Side-chain replacements in a nanobody against a D-alanyl-D-alanine carboxypeptidase family protein

The target was a D-alanyl-D-alanine carboxypeptidase family protein from Gammaproteobacteria.

Target sequence: MAKPSPQVLTGQVTTHLVRHNAWHWGQADMLVAFKQMQQAARKEGLNLTICSSFRSFERQQQIWNNKCSGSTPVLNDANRALDTSALTPRQLTAAILRWSALPGASRHHWGTDIDVYDPQLLTPGYRLQLVPAEYQTGGPLYPLACWLNQHMAKFGFYRPYDQYRGGVAQEPWHLSYLPLAGKYQQAFNIDVLDQCLNKSKIAHKAFIRHALPNLWQQYISNIAPLPR

Starting nanobody, numbered sequentially along the chain: QWQLVESGGGLVQAGGSLRLSCTASGFTVSPYAMGWYRQTAGNEREWVAFIERSGTTEYADSVKGRFTISRDNAKNTVYLQMNSLKPEDTAVYYCATKVLVASGDSEVPGYWGQGTPVTVSS

Predicted structure:
């Protein structure tokens, strides 16, 4: 497989993607594997469904900038809104990166990573939040989480955010297709990201680029080891 | 409180036109992607058209060239212009948005409207 370009790695183009449906795009081999996993889950009464997939650099930049400006709330670990106008760039960056990717560094840029749920397990009108409690004992998506724990590896999927390690929070909904994501992860590096950020319109660019080695270690590389 | 309300449906002869509207209250549509879907009795909802925040559009093959999605952010409204209507376009039409989750950066299925029925007679 040819090495992915910096533009592919950072979500600036869609040449590596095919359409799954109106809302979702992904790499072809990942979507084939997902559909096989979906069929297996259906046999056990689960409606395994993608709720989030490819995210472009432009969209991630907009989310980042809106959180930095206060147009979009930033929540602490107790799900309470922070007063972002009172935070330093360092404090604000840490608060955002707990749950959100730095633009250019999202695994959703690769088209290998998806967020999943089961709409049949939710009551009508339930607003999905994508928080760990929804996938844990007592949460509505716990049956799906249990099934995924037992079966996802057979279809080539794993969780890069399987537990909190001091960087990104645990994300039980986030699945990664190892046969593709492993190669993209190996090709992705701090120089690719820095060059992308240099050309970007992200808020706090100077601080982010200066801090990038530490942010890389804490949030980008500080994830589950690739399964064997 | 977030609401989406569809309007503009009705009875129309084959070959005719209708314009559907989807108006949001309790939030602004400008930062969100918006879509139109349709559903016949006993079937799952079928995607019809999609409009990005930027205004970029996409259409299902069955409606390409006949339907046009547009947005008017000042009126907080999304439209579906349906031309050259066929009896197979008969359905209840719904609009929907993707919504950013509160803590993360994922956009997930948001709120659906109640729908507006469209009937195309031959």
């Amino acid at each position: 497989m040819a090495k992915p370009s910096p533009q592919v790695l950072t979500g600036q183009v869609t040449t590596h993607l095919v359409r799954h449906n109106a809302w979702h795009w992904g790499q072809a081999d990942m979507l084939v594997a997902f559909k096989q996993m979906q069929q297996a889950a259906r046999k056990e009464g689960l409606n395994l469904t993608i709720c989030s997939s490819f995210r472009s650099f432009e969209r991630q930049q907009q989310i980042w900038n809106n959180k930095c400006s206060g147009s979009t709330p930033v929540l602490n670990d107790a799900n309470r809104a922070l007063d972002t106008s009172a935070l330093t760039p360092r404090q604000l960056t840490a608060a955002i990166l707990r749950w959100s990717a730095l633009p250019g560094a999202s695994r959703h840029h690769w088209g290998t990573d998806i967020d999943v749920y089961d709409p049949q397990l939710l009551t009508p009108g339930y607003r999905l939040q994508l928080v760990p409690a929804e996938y844990q004992t007592g949460g509505p998506l716990y049956p799906l989480a249990c099934w995924l724990n037992q079966h996802m590896a057979k279809f080539g999927f794993y969780r890069p955010y399987d537990q909190y390690r001091g960087g990104v929070a645990q994300e039980p909904w986030h699945l990664s297709y190892l046969p593709l994501a492993g190669k993209y992860q190996q090709a992705f590096n701090i120089d690719v990201l820095d060059q992308c950020l240099n050309k970007s319109k992200i808020a706090h660019k100077a601080f982010i680029r200066h801090a990038l080695p530490n942010l890389w270690q804490q949030y980008i590389s500080n994830i589950a080891p690739l399964p064997r | 409180q977030w609401q989406l309300v569809e309007s503009g449906g009705g009875l129309v002869q084959a070959g005719g036109s209708l314009r559907l509207s989807c108006t949001a209250s309790g939030f602004t549509v400008s930062p969100y992607a918006m879509g139109w879907y349709r559903q016949t009795a006993g079937n799952e909802r079928e995607w019809v058209a999609f409009i990005e925040r930027s205004g970029t559009t996409e259409y299902a093959d069955s409606v390409k060239g006949r339907f046009t999605i547009s947005r008017d952010n000042a009126k907080n409204t999304v439209y579906l212009q349906m031309n050259s209507l066929k009896p197979e376009d008969t359905a209840v039409y719904y609009c929907a948005t993707k919504v950013l989750v509160a803590s993360g950066d994922s956009e997930v299925p948001g709120y659906w409207g109640q729908g507006t029925p469209v009937t195309v007679s031959s």

All structures and binding effects here were computed, and would need experiments to confirm them.

In round 1, with V99→T + D105→L in CDR3, the binder was predicted to grip the target far worse. D105 had formed a salt bridge with target R55 and hydrogen bonds to target Q60 and the A101 backbone, which a leucine side chain cannot do. V99 had only grazed target R127, so losing the aspartate was the likelier cause, though the variant gave no reliable pose to inspect. The starting design remained the parent sequence.

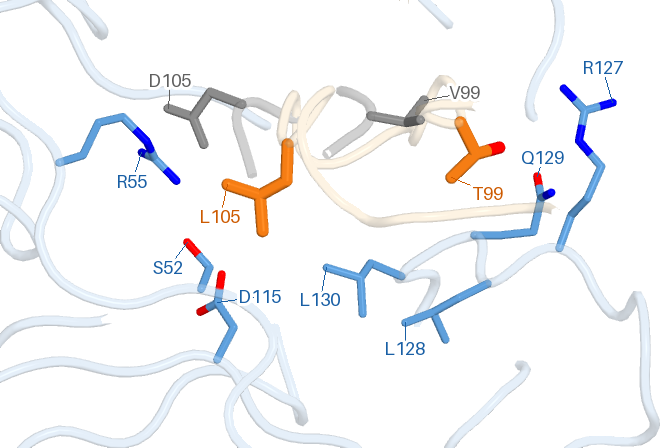
D105→L + V99→T near target R55, D115 and R127, with old side chains gray, new ones orange and target residues blue. These views use one predicted model apiece and draw its polar contacts as dashes; the text counts only contacts that most of the models share.

Round 2 put K98→F + S103→N in CDR3, which strengthened predicted binding. F98 gave up lysine's hydrogen bond to the backbone of target W23 but still lay against that tryptophan, a natural partner for an aromatic ring. N103 kept serine's contacts with target K67 and W99, and also reached target L75, touching it and hydrogen bonding to its backbone. Either replacement could have supplied the gain, and both entered the parent sequence.

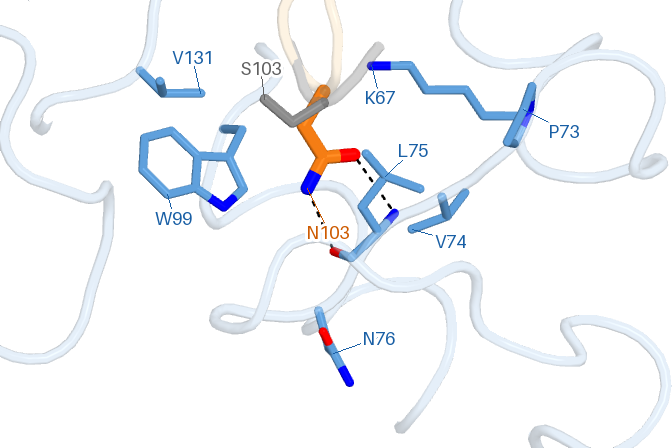
S103→N with target K67, L75 and W99.

Round 3 tried A102→L in CDR3, which seemed to hurt modelled binding badly. A102 had shared a backbone hydrogen bond with target Q129. Such a close approach may leave little room for leucine, although no dependable pose emerged to show it. Alanine stayed.

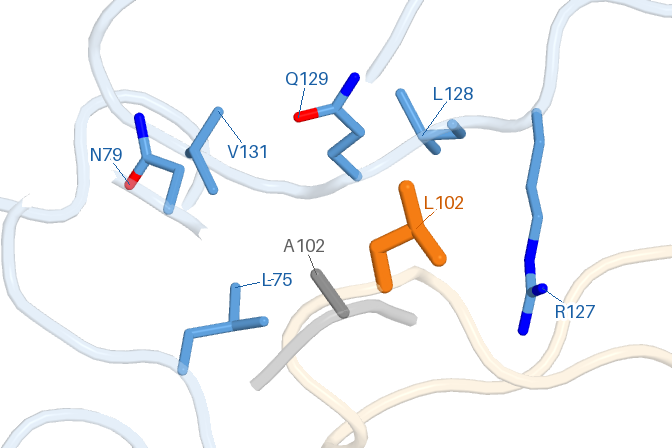
A102→L with target L75, Q129 and V131.

In round 4, the E58→I variant showed essentially unchanged predicted binding. In CDR2, E58 had rested against target R19 and W23 and formed a salt bridge with the arginine, whereas isoleucine only brushed target R19 and A22. Binder K64 also ceased to sit near R19, so perhaps relief of that repulsion offset the loss, or the bridge was worth little. The parent sequence was kept.

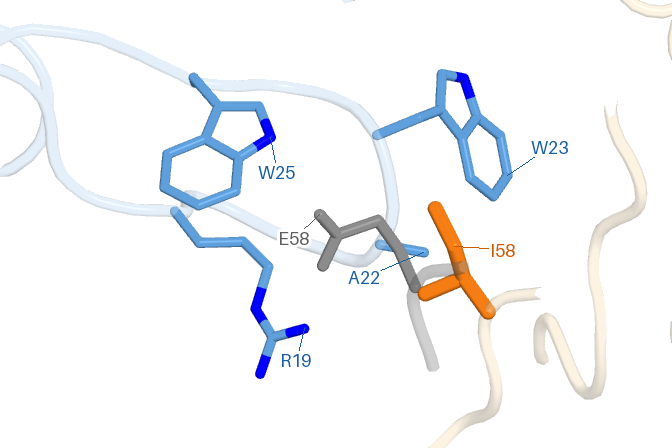
E58→I with target R19, A22 and W23.

Round 5 combined E58→D + G104→A, and the computed verdict was a greatly impaired binder. D58 preserved the salt bridge to target R19, which pointed suspicion at CDR3. There, A104 touched target L130 and W173, and its backbone bonded to target R55 instead of K67, while binder N103 lost its hydrogen bonds to target K67 and L75. Even a methyl group may have been enough to distort the loop. Neither replacement was retained.

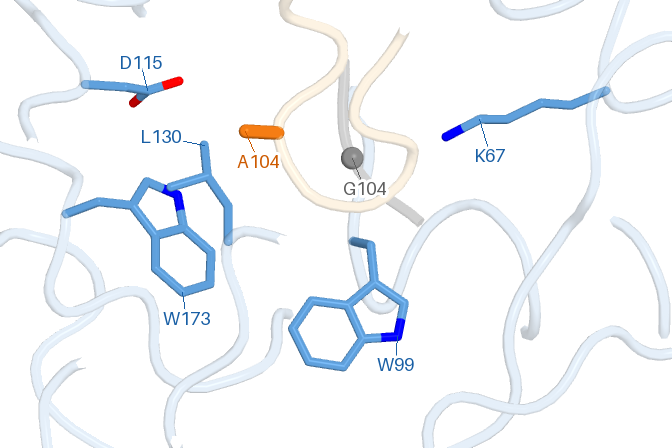
G104→A with target K67, L130 and W173.

With V101→A + N103→S in round 6, the binder was expected to grip the target worse. The smaller A101 still met target L130 but no longer Q129. S103 stayed against target W99 and found hydrogen bonds to the Q129 and L130 backbone, yet let go of K67 and L75. The new bonds apparently did not repay the lost contacts, and the pair was dropped.

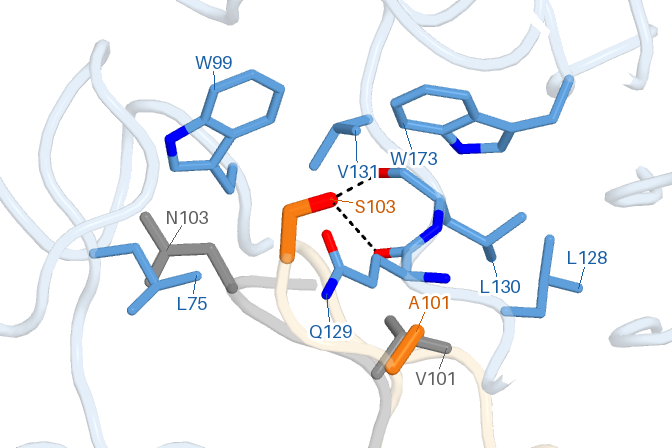
V101→A + N103→S with target L75, W99, Q129 and L130.

Round 7 placed R53→D in CDR2, which weakened predicted binding. R53 had leaned against target R59 despite their like charges, but aspartate hydrogen bonded to target Q62 instead of pairing with R59. Meanwhile, binder N103 and D105 lost their bonds to target K67, and N103 its bond to target L75. Those indirect losses may have outweighed any relief of repulsion, and arginine stayed.

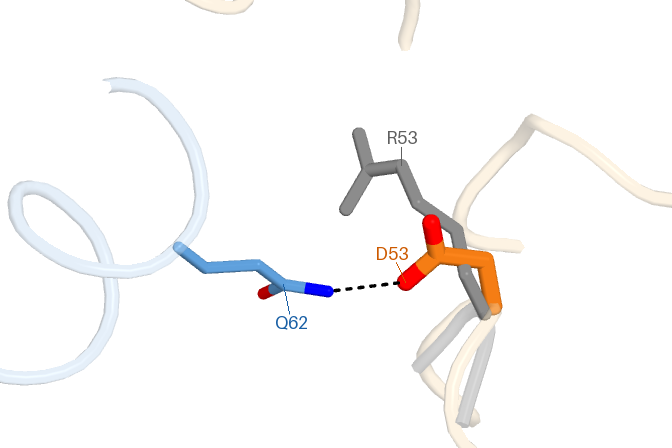
R53→D with target Q62, the old binder laid onto the new pose.

Round 8 tested L100→Y + V101→S, which appeared to hurt computed binding severely. L100 had made hydrophobic contact with target I63, whereas tyrosine touched target T72 and hydrogen bonded to R59. S101 kept contact with target L130 but lost Q129. The pose shifted, and binder N103 lost its hydrogen bond to target L75. As in round 6, shrinking V101 may have contributed, though it was never tested alone. The parent sequence stood.

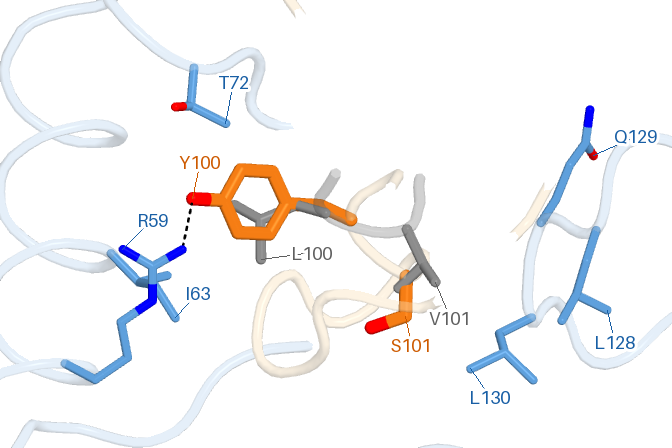
L100→Y + V101→S with target R59, I63, T72 and L130.

The N103→M + G104→R variant of round 9 showed much poorer predicted binding. Methionine still lay against target L75 and W99 but could not reproduce asparagine's hydrogen bond to the L75 backbone. R104 contacted target W99 and L130, bonding to the latter's backbone, but lacked glycine's backbone bond to target K67. Lost polar contacts and added bulk were both plausible causes, and neither replacement was kept.

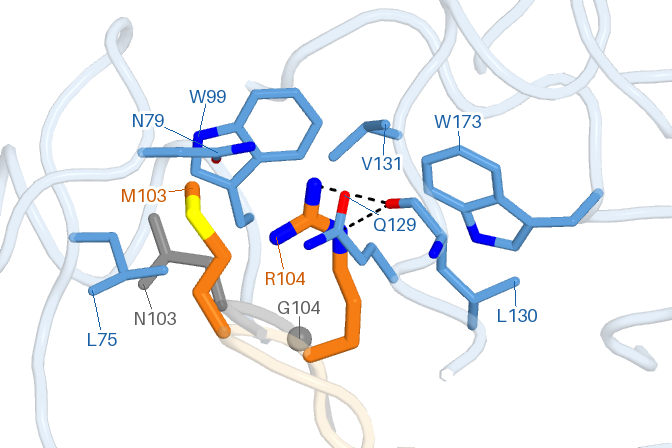
N103→M + G104→R with target L75, W99 and L130.

Round 10 introduced S106→L in CDR3, and the computed verdict was a greatly improved binder. Serine's hydrogen bond to target D115 gave way to leucine packing against target S52. The pose shifted and brought in framework contacts: binder W2 met target R127, the binder G42 backbone bonded to target R42, and binder E44 bonded to target Q38. Binder R53 and K64 no longer sat close to target arginines, although L100 left target I63. The gain may have come from this reseating as much as from burying leucine. L106 joined the parent sequence.

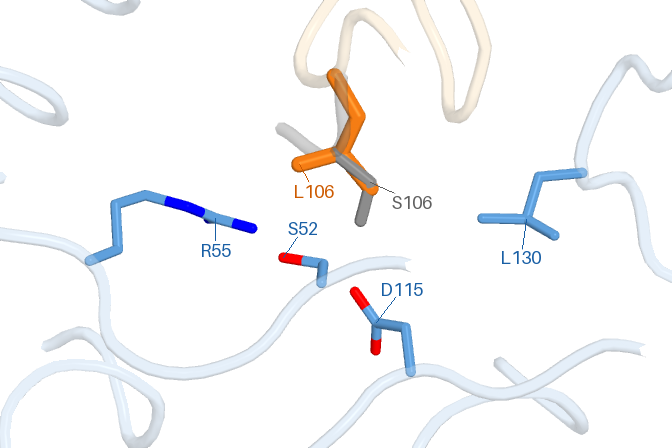
S106→L with target S52, R55, D115 and L130.

With V99→G + N103→L in round 11, the binder was predicted to hold the target far worse than the new parent sequence. V99 had rested on target R127, and N103 had hydrogen bonded to the target L75 backbone. Glycine has no side chain to pack and leucine no polar group to offer, but without a trustworthy pose, that explanation remained an inference. Both were discarded.

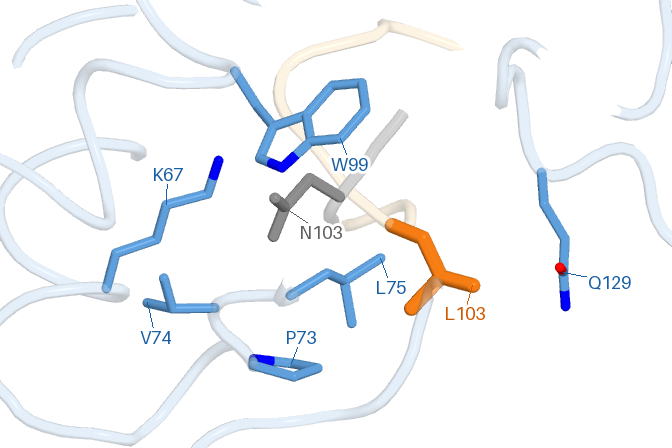
N103→L with target K67, L75 and W99.

Round 12 put V99→E + G110→Y in CDR3, which sharply weakened predicted binding. Glutamate might have paired with target R127, which V99 had touched, but no credible complex emerged. G110 had shared a backbone hydrogen bond with target L128, and a bulky ring could have obstructed that approach. The parent sequence was unchanged.

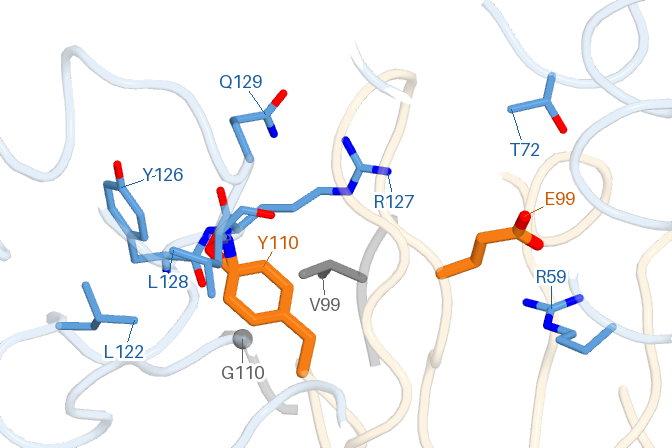
V99→E + G110→Y with target Y126, R127 and L128.

Round 13 tried P109→G, which seemed to hurt modelled binding greatly. The P109 backbone had hydrogen bonded to target Y117. Glycine could in principle do the same, so the loss of proline's rigidity was a plausible cause, though the variant could not be placed reliably. Proline stayed.

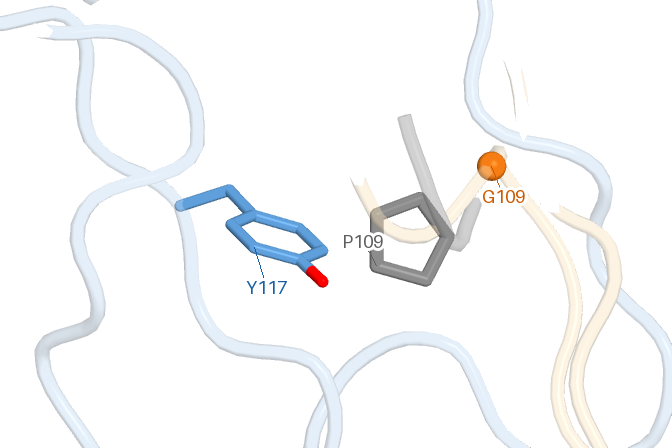
P109→G with target Y117, the variant laid onto the earlier design's pose.

In round 14, the D105→Y variant showed far poorer predicted binding and was set aside. D105 had formed a salt bridge with target K67 and a hydrogen bond to target S100. Like the leucine variant in round 1, this one had no convincing pose, suggesting that a larger, uncharged side chain did not suit this basic patch.

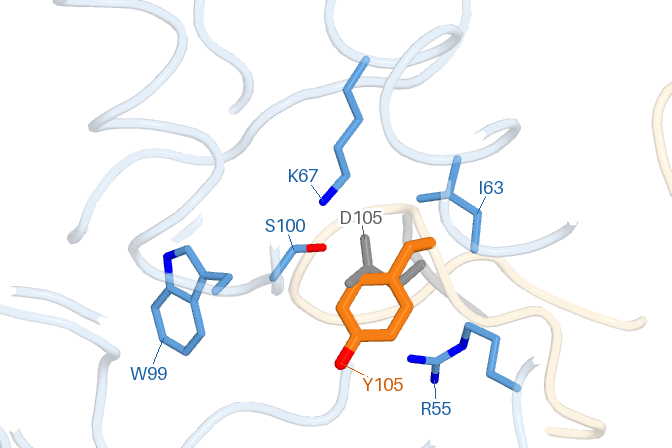
D105→Y with target R55, K67 and S100.

Round 15 tested D105→E, and the computed verdict was a roughly equivalent binder. Glutamate kept the bonds to target K67 and S100, and added a salt bridge to target R55, a hydrogen bond to Q60 and packing against I63. Keeping the charge probably explained the tolerance, but the contacts did not reveal why the additions brought no gain. The parent sequence kept D105.

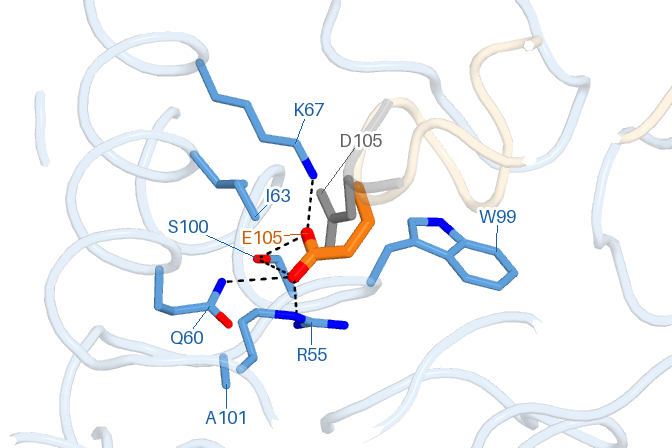
D105→E with target R55, Q60, K67 and S100.

The best design overall carried K98→F + S103→N + S106→L and was predicted to bind far better than the start: QWQLVESGGGLVQAGGSLRLSCTASGFTVSPYAMGWYRQTAGNEREWVAFIERSGTTEYADSVKGRFTISRDNAKNTVYLQMNSLKPEDTAVYYCATFVLVANGDLEVPGYWGQGTPVTVSS

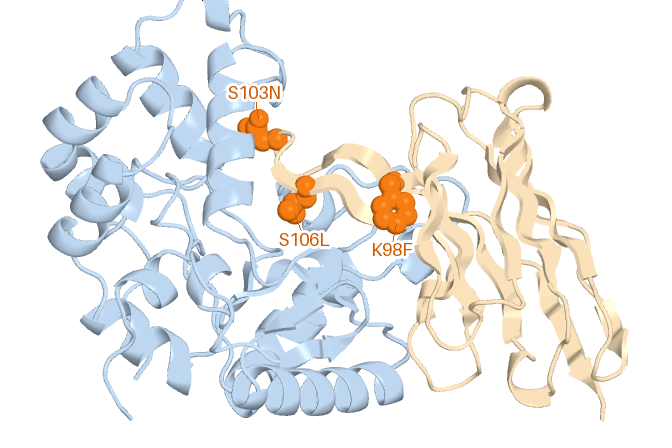
The final complex, with the target pale blue, the binder pale orange and side chains that differ from the start as orange spheres.

The predictions favored a binder that worked mainly through CDR3, with leucine at 106 against target S52 and an acid, either aspartate or glutamate, at 105 beside target K67. They also favored F98 and N103 as a pair, the ring joining binder W47 and F50 around target W23 and the amide bonding to the target L75 backbone. Along target R127 to L130, the best design kept valines at 99 and 101 for packing, and small A102 and G110 for backbone hydrogen bonds.

Binder position 58 tolerated losing its charge, but the predictions argued against an uncharged residue at 105, bulk at 102, glycine in place of P109 and aspartate in place of R53. On the weaker evidence of paired replacements, they also disfavored enlarging G104 or G110, shrinking V101 and replacing V99.